A histidine on a helix of fungal H/ACA ribonucleoprotein complex subunit 2 marked the site addressed by this nanobody (VHH). Around it lay a short loop, a hydrophobic patch, and both basic and acidic side chains.

Target sequence: MGKEESKEYDKETLSMLSPISSPLAPPKLKKKLLKLIKKAAKEKMIRRGVKEVVKAIRKEQKGVVVIGGDISPLDVIAHLPVLCEDANIPYVYVPSRVELGEAALSKRPTSVILVVEKKGSEYSESLEECSGLMKKL

Starting nanobody: EVQLVESGGGLVQPGGSLRLSCAASGFTSSDYLASWVRQAPGKGLEWVSYIFSRSGKINYADSVKGRFTISRDNSKNTLYLQMNSLRAEDTASYYCARLDLSDDVLLVWGQGTLVTVSS

Predicted starting complex, target first:
């Protein structure tokens, strides 16, 4: 039995978003992404923060990128979509760095997460599903 | 220390042209993403154009395609934005930015240059 999900974010959440936070994951996809991140974090297959994510992309690691939408638009993060598009890596925004950090098993808000693709992992089906949904945005 | 300095902004009539320059100094890496970003009065930031230094790959926002051209002169370490067929909606502060893709991953912004397109 699944829990009924809101179709839209509330106005307070939307007001906290930076102007460049597009595409934004709908609430259903956000929930799937947060679960995916947590599973991958337990297998130590995530990269946290802009520096580590950029390095991973440059080393041609594949997966999906999830970006916190409540971040200053002048941050390095504003260029992550360009890097992801160039590397053909699916990316999406979620509203809150706090939720992203919690999913990544961190006590601090986390601005960006890369979930690294790993053959045979417990999360590989979830990663494929999320990646497909992200590409349709 | 690293620095980006924009120049070339000003007042221009609709249909006119301007060329923006962005002089880079102090950068040691040849692997970077250089970009132009603009902010219209009271609006958010809008990506305009970028160029990857290694591949030479270039892209433009749909709103400026066919009218704006990004280029660079590596001998002068300078990035350019040629803006033709200017419209009132192009009025904005224009910033250059460089994302250093080396080990340190450093983002630097210029101070901006104002472009006003008005009769």
């Amino acid at each position: 039995m699944g829990k009924e999900e809101s179709k839209e974010y509330d106005k307070e959440t939307l007001s906290m978003l930076s102007p460049i936070s597009s595409p934004l994951a709908p609430p259903k996809l956000k929930k799937k992404l947060l679960k995916l991140i947590k599973k991958a974090a337990k297998e130590k297959m995530i990269r946290r923060g802009v520096k580590e994510v950029v390095k991973a992309i440059r080393k041609e690691q594949k997966g999906v990128v999830v970006i916190g939408g409540d971040i200053s638009p002048l941050d390095v993060i504003a260029h992550l979509p360009v890097l992801c598009e160039d590397a053909n890596i699916p990316y999406v925004y979620v509203p809150s760095r706090v939720e992203l950090g919690e999913a990544a098993l961190s006590k601090r808000p986390t601005s960006v997460i890369l979930v690294v693709e790993k053959k045979g992992s417990e999360y590989s089906e979830s990663l494929e599903e999320c990646s497909g949904l992200m590409k349709k945005l | 220390e690293v620095q980006l300095v924009e120049s070339g902004g000003g007042l221009v009539q609709p249909g006119g042209s301007l060329r923006l320059s962005c002089a880079a100094s102090g950068f040691t890496s040849s692997d970077y993403l250089a970009s132009w970003v603009r902010q219209a009065p009271g609006k958010g930031l809008e990506w305009v154009s970028y160029i990857f230094s290694r591949s030479g790959k270039i892209n433009y926002a749909d709103s400026v395609k066919g009218r704006f051209t990004i280029s660079r002169d590596n001998s002068k370490n300078t990035l350019y934005l040629q803006m033709n067929s200017l419209r009132a909606e192009d009025t904005a502060s224009y910033y250059c930015a460089r994302l250093d893709l080396s080990d340190d991953v450093l983002l630097v912004w210029g101070q901006g240059t104002l472009v006003t397109v008005s009769s």

Residues are numbered sequentially along each chain, not by an antibody scheme. At the outset, target His79 hydrogen-bonded to binder Ser35 and was flanked by binder Leu33, Leu107 and Trp109. Binder Asp31 and Lys57 formed salt bridges with target Arg58 and Asp86, respectively. Each candidate was made from the best design so far, the incumbent, and compared with it. All structures and shifts in binding were computed, and none was checked by experiment.

## Candidate 1

K57N+L101Y was predicted to weaken binding. In the starting design, binder Lys57 paired with target Asp86, while binder Leu101 lay against target Arg58 and Leu83. The candidate could not be placed reliably on the target. Removal of the salt bridge may have contributed, but the changes were not separated.

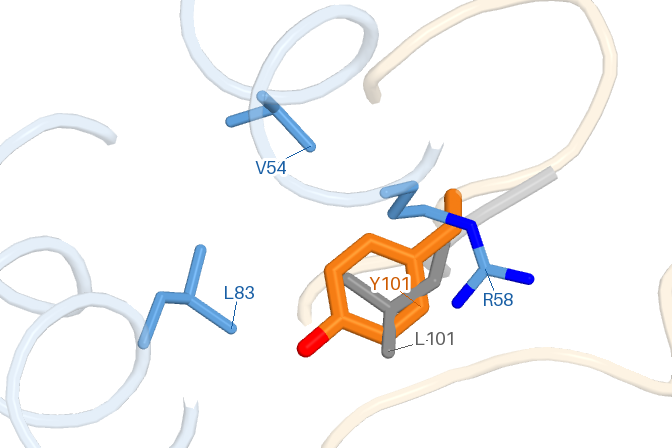
L101Y is shown with target Val54, Arg58 and Leu83, with the old side chain gray, the new one orange and target residues blue. Throughout, dashed lines are the polar contacts of just the one model drawn; the text counts only contacts that most of the models share.

## Candidate 2

S35V was predicted to be deleterious. Binder Ser35, in CDR1, had hydrogen-bonded to target His79, and the valine variant yielded no dependable pose. Valine has no hydroxyl, which suggested that the polar contact mattered.

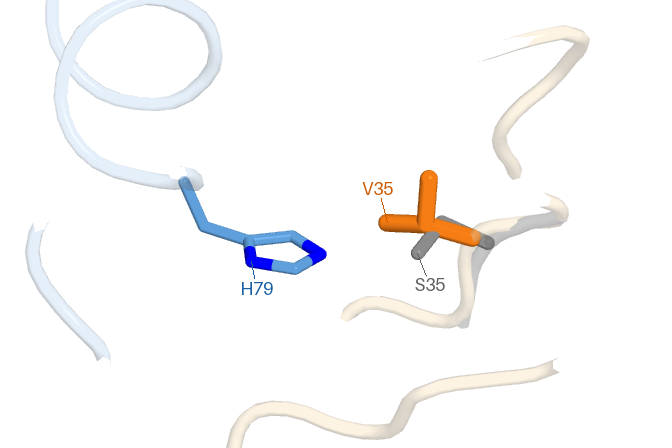
S35V is overlaid on the earlier design's pose beside target His79.

## Candidate 3

L107E was predicted to strengthen binding greatly, and became the incumbent. In CDR3, leucine had rested on target Asp75, Val76 and His79. Glutamate instead lay along target Ile77, Ala78 and His79, hydrogen-bonding to the backbone of Ala78 and His79 and to the histidine side chain. Backbone amides near the start of a helix often lack partners, so a carboxylate plausibly suited this spot. Binder Trp47 and Leu99 gained contacts with target Ala78 and Ile77, respectively, while binder Trp109 let go of target Leu74 and His79.

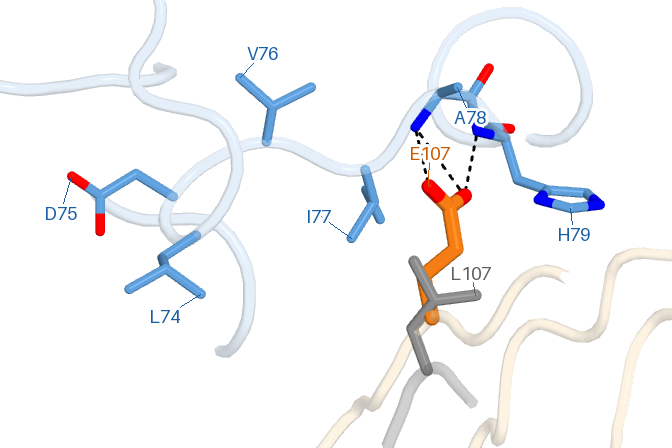
L107E is shown with the target stretch from Leu74 to His79.

## Candidate 4

With S35L, the nanobody was predicted to bind far worse. Leucine touched target Ala78 and His79 but could not reproduce the serine's hydrogen bond. Binder Trp47 lost both of those target residues, and binder Leu99 lost target Ile77, suggesting that the larger side chain also disturbed its neighbours.

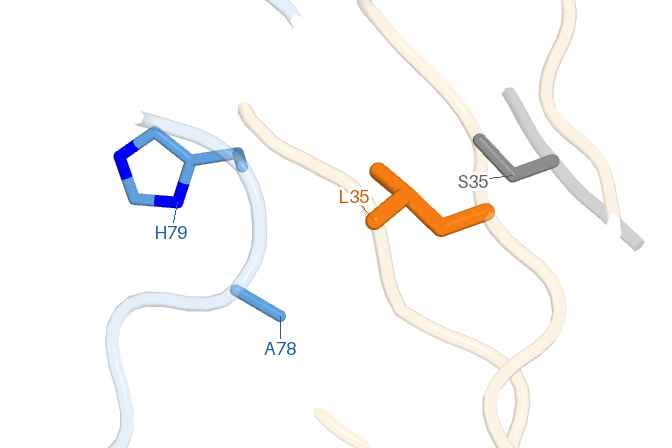
S35L is shown beside target Ala78 and His79.

## Candidate 5

L101E+V105F was predicted to be damaging. Binder Glu101 formed a salt bridge with target Arg58 but gave up leucine's packing against Arg58 and Leu83. Binder Phe105 kept valine's contacts with target Lys51 and Val54 and added Lys55. The lost nonpolar contact may have outweighed these gains, although neither change was tested alone.

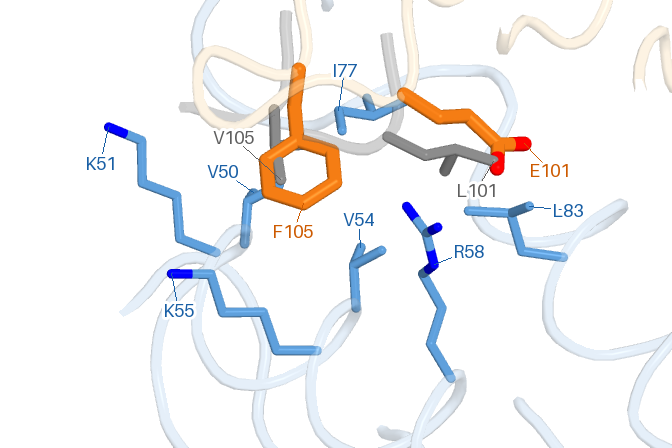
L101E+V105F is shown among target residues including Lys51, Val54, Lys55, Arg58 and Leu83.

## Candidate 6

K57R+E107V was predicted to weaken binding severely. No reliable complex emerged. Arginine preserved the charge with which binder Lys57 had engaged target Asp86, whereas valine could not supply the hydrogen bonds from binder Glu107 to target Ala78 and His79. The latter change therefore seemed the likelier cause.

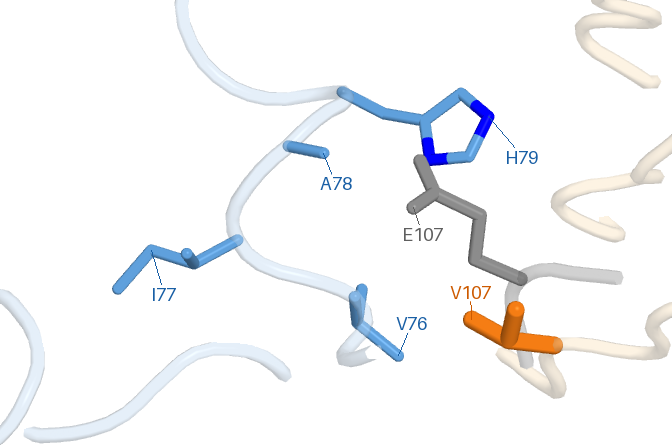
E107V is shown with target Val76, Ile77, Ala78 and His79.

## Candidate 7

A strongly deleterious effect was predicted for F52P+L99Y. Binder Phe52 had covered target Leu83 and Asp86, and binder Leu99 had met target Ile77, His79 and Leu83. The candidate's placement was uncertain. Proline might have distorted CDR2, or tyrosine might have fitted poorly beside the histidine.

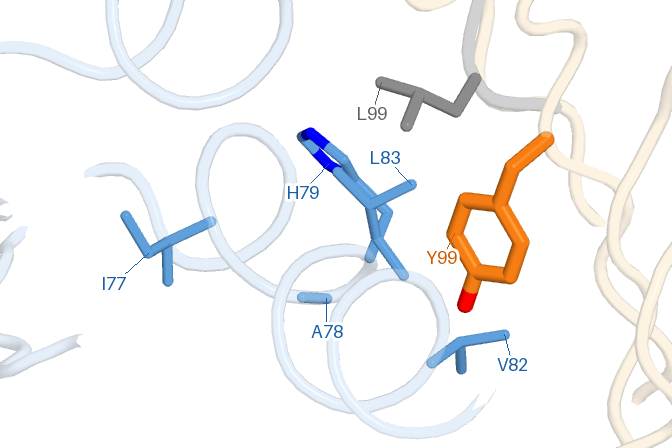
L99Y is shown with target Ile77, Ala78, His79, Val82 and Leu83.

## Candidate 8

E107V alone was predicted to be highly damaging. Valine contacted target Val76, and the hydrogen bonds to target Ala78 and His79 disappeared from this position. Binder Trp109 returned to target Leu74, but binder Leu99 left target Ile77. As both valine and leucine fared much worse than glutamate, polar bonding was the likely source of its advantage.

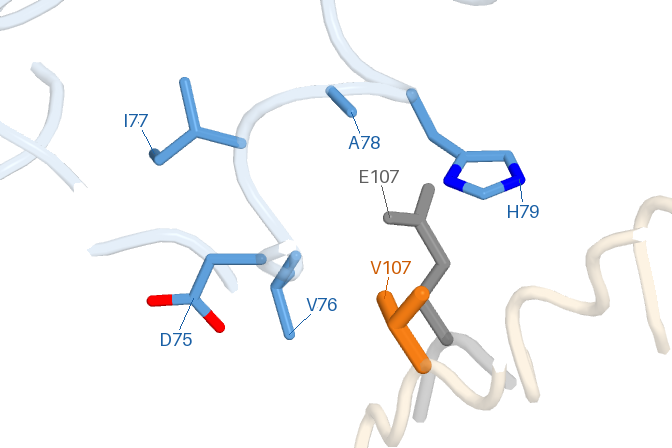
E107V is shown along target Asp75 to His79.

## Candidate 9

Binding was predicted to weaken with L101G. Leucine had lain across target Arg58 and Leu83, whereas glycine only grazed Arg58. Binder Asp31 also lost its salt bridge to that arginine, and a new backbone hydrogen bond from binder Asp100 apparently did not compensate. A substantial nonpolar side chain thus seemed useful here.

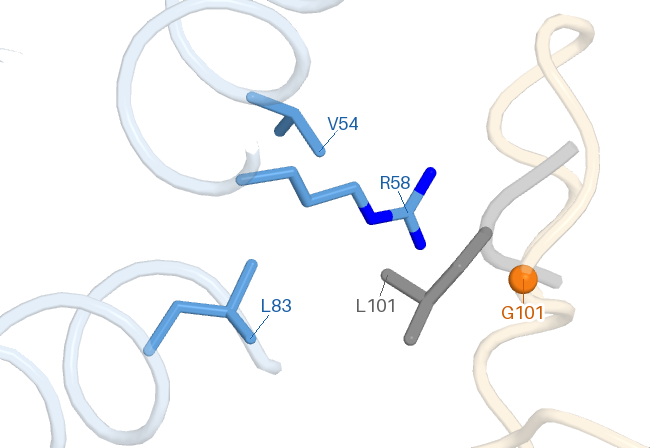
L101G is shown with target Val54, Arg58 and Leu83.

## Candidate 10

The S35G+L99V candidate was predicted to bind much worse. Binder Gly35 lost the hydrogen bond to target His79 and made no persistent contact. Binder Val99 retained target His79 but no longer reached Ile77 or Leu83. Both changes trimmed side chains around the histidine, and either could have been responsible.

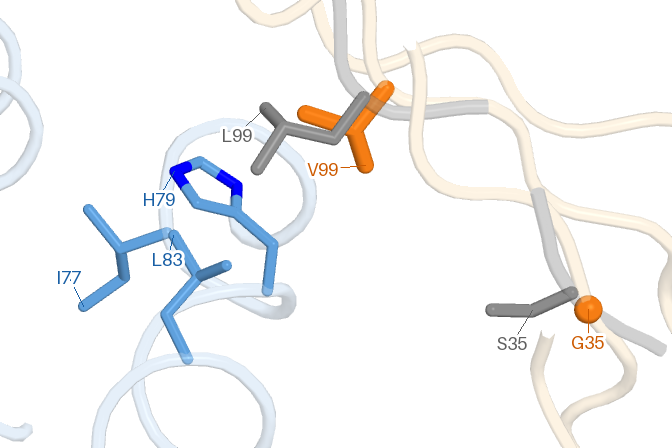
S35G+L99V is shown with target Ile77, His79 and Leu83.

## Candidate 11

S35V, now in the presence of binder Glu107, was predicted to be strongly deleterious. Valine touched target His79 without the serine's hydrogen bond. As with leucine, binder Trp47 and Leu99 lost contacts, and new backbone hydrogen bonds elsewhere did not rescue the candidate. Every replacement at this position lacked the hydroxyl, which pointed to polarity more than size alone.

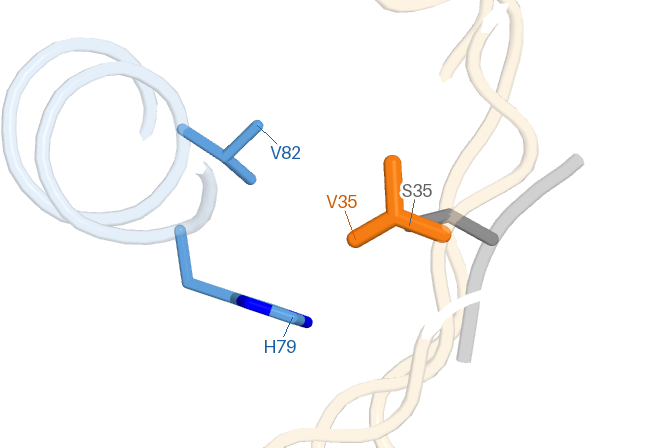
S35V is shown beside target His79 and Val82.

## Candidate 12

L33H was predicted to weaken binding sharply. Binder Leu33 had spanned target His79, Val82 and Leu83, and with histidine no trustworthy arrangement was found. A polar ring was probably a poor match for this largely hydrophobic surface.

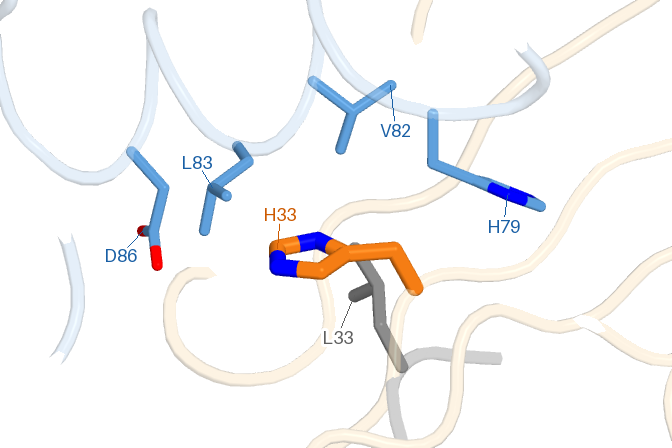
L33H is shown with target His79, Val82, Leu83 and Asp86.

## Candidate 13

D104E+E107V was predicted to be deleterious. Binder Asp104 had scarcely reached target Lys51, whereas the longer glutamate formed a salt bridge with it. Binder Val107 again traded hydrogen bonds for contact with target Val76, and binder Ser35 lost target His79. The setback was milder than with E107V alone, suggesting partial compensation by the new salt bridge.

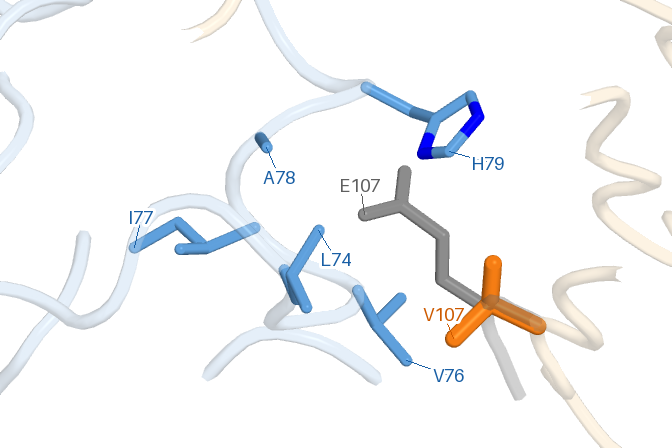
E107V is shown with target Leu74 and Val76 to His79.

## Candidate 14

L101F+S102G was predicted to be beneficial, and both changes were carried forward. Binder Phe101 preserved leucine's contacts with target Arg58 and Leu83 and extended to target Val54. Binder Ser102 had made no lasting contact, and glycine merely brushed target Lys55. Broader hydrophobic coverage was a plausible explanation, although an effect of glycine on the shape of CDR3 could not be excluded.

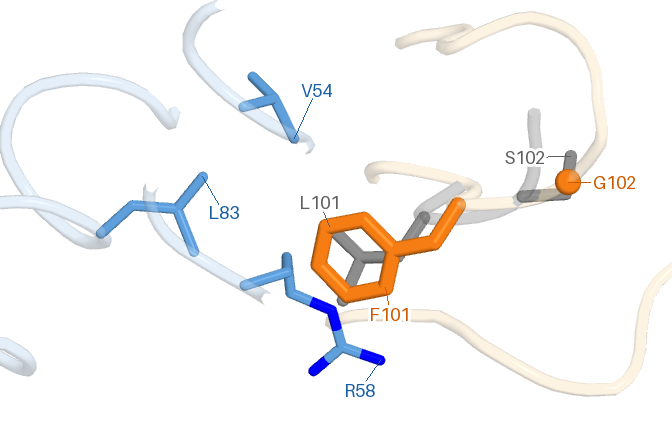
L101F+S102G is shown with target Val54, Arg58 and Leu83.

## Candidate 15

Much worse binding was predicted for Y50L+D104Y. In the incumbent, binder Tyr50 rested on target Val82, and binder Asp104 now formed a salt bridge with target Lys51. The candidate removed the ring at the former position and the charge at the latter, and settled into no credible pose. The cost could not be divided between them.

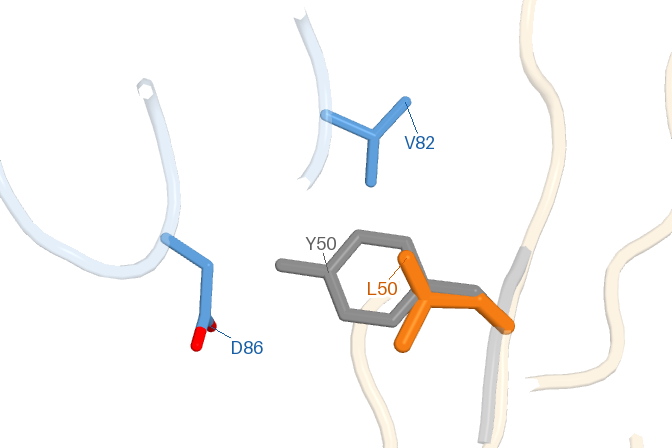
Y50L is overlaid on the earlier design's pose beside target Val82 and Asp86.

## Candidate 16

L99A was predicted to be damaging. Alanine still met target His79 but fell short of Ile77 and Leu83, and binder Glu107 lost its packing against the histidine. Although binder Val105 picked up target Ile77, leucine's reach appeared to fill this space better.

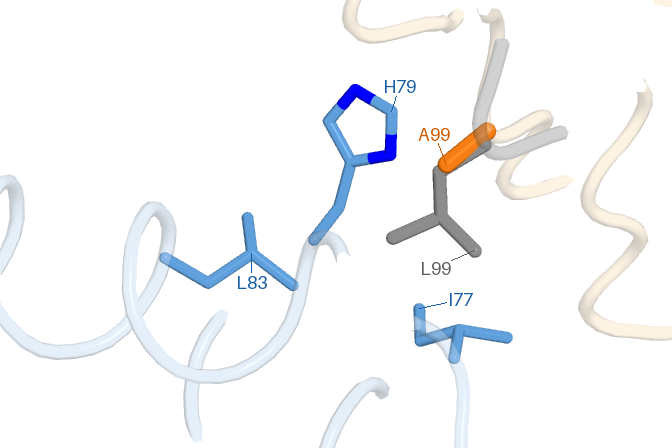
L99A is shown with target Ile77, His79 and Leu83.

## Candidate 17

The D31Y candidate was predicted to bind worse. The salt bridge from binder Asp31 to target Arg58 was replaced by a hydrogen bond from tyrosine. A neutral partner seemed to serve the arginine less well than a negative charge at this position.

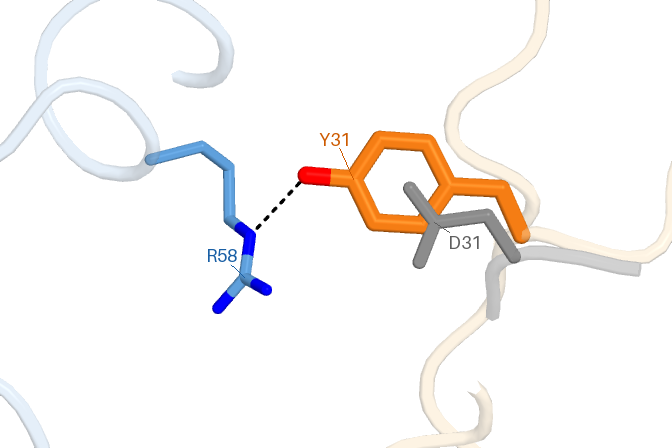
D31Y is shown beside target Arg58.

## Candidate 18

F52D was predicted to be advantageous and was retained. Phenylalanine had lain against target Leu83 and Asp86. Aspartate gave up Leu83 and formed a salt bridge with target Arg58, while remaining close to the like-charged Asp86. Binder Arg54 gained packing against target Arg58 and a hydrogen bond to its backbone, and binder Tyr50 gained contact with target Asp86. These additions apparently outweighed both the repulsion and the loss of the salt bridge from binder Lys57.

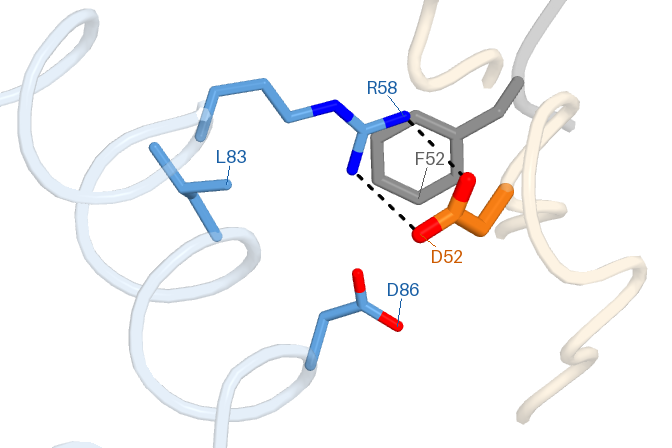
F52D is shown with target Arg58, Leu83 and Asp86.

## Final design

The best design overall, candidate 18, carried F52D+L101F+S102G+L107E. It was predicted to bind far better than the starting nanobody, and its interface was modelled with confidence.

Final nanobody: EVQLVESGGGLVQPGGSLRLSCAASGFTSSDYLASWVRQAPGKGLEWVSYIDSRSGKINYADSVKGRFTISRDNSKNTLYLQMNSLRAEDTASYYCARLDFGDDVLEVWGQGTLVTVSS

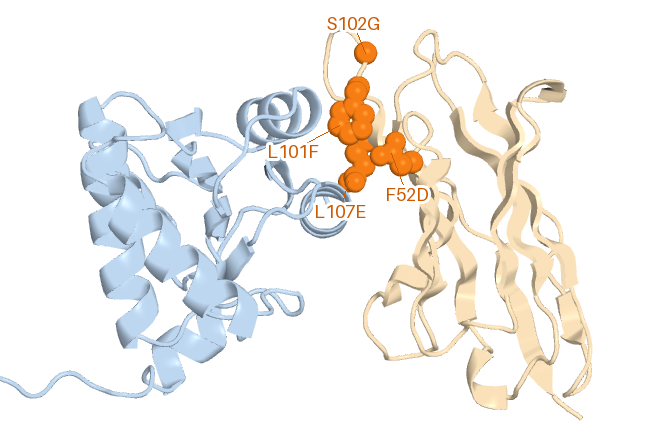
The final complex is shown with the target pale blue, the binder pale orange and the side chains that differ from the start as orange spheres.

## What the predictions favored

The predictions favored a binder that surrounded target His79 with hydrogen-bonding groups set among hydrophobic side chains. On the binder, this meant glutamate at 107 to engage the backbone of target Ala78 and His79, serine at 35 to bond to the histidine, and leucines at 33 and 99 to cover the adjacent nonpolar surface. Target Arg58 was best met by aspartates at binder positions 31 and 52, with a large nonpolar residue at 101, where phenylalanine was favored together with Gly102. Binder Tyr50 against target Val82 and binder Asp104 opposite target Lys51 were also preferred, though the evidence for them came from a joint replacement.

The predictions argued against nonpolar residues at binder positions 35 and 107, histidine at 33, shortened side chains at 99 or 101, and removal of the charge at 31. An added salt bridge was no guarantee of improvement, and its predicted value appeared to depend on the packing and hydrogen bonds gained or surrendered with it.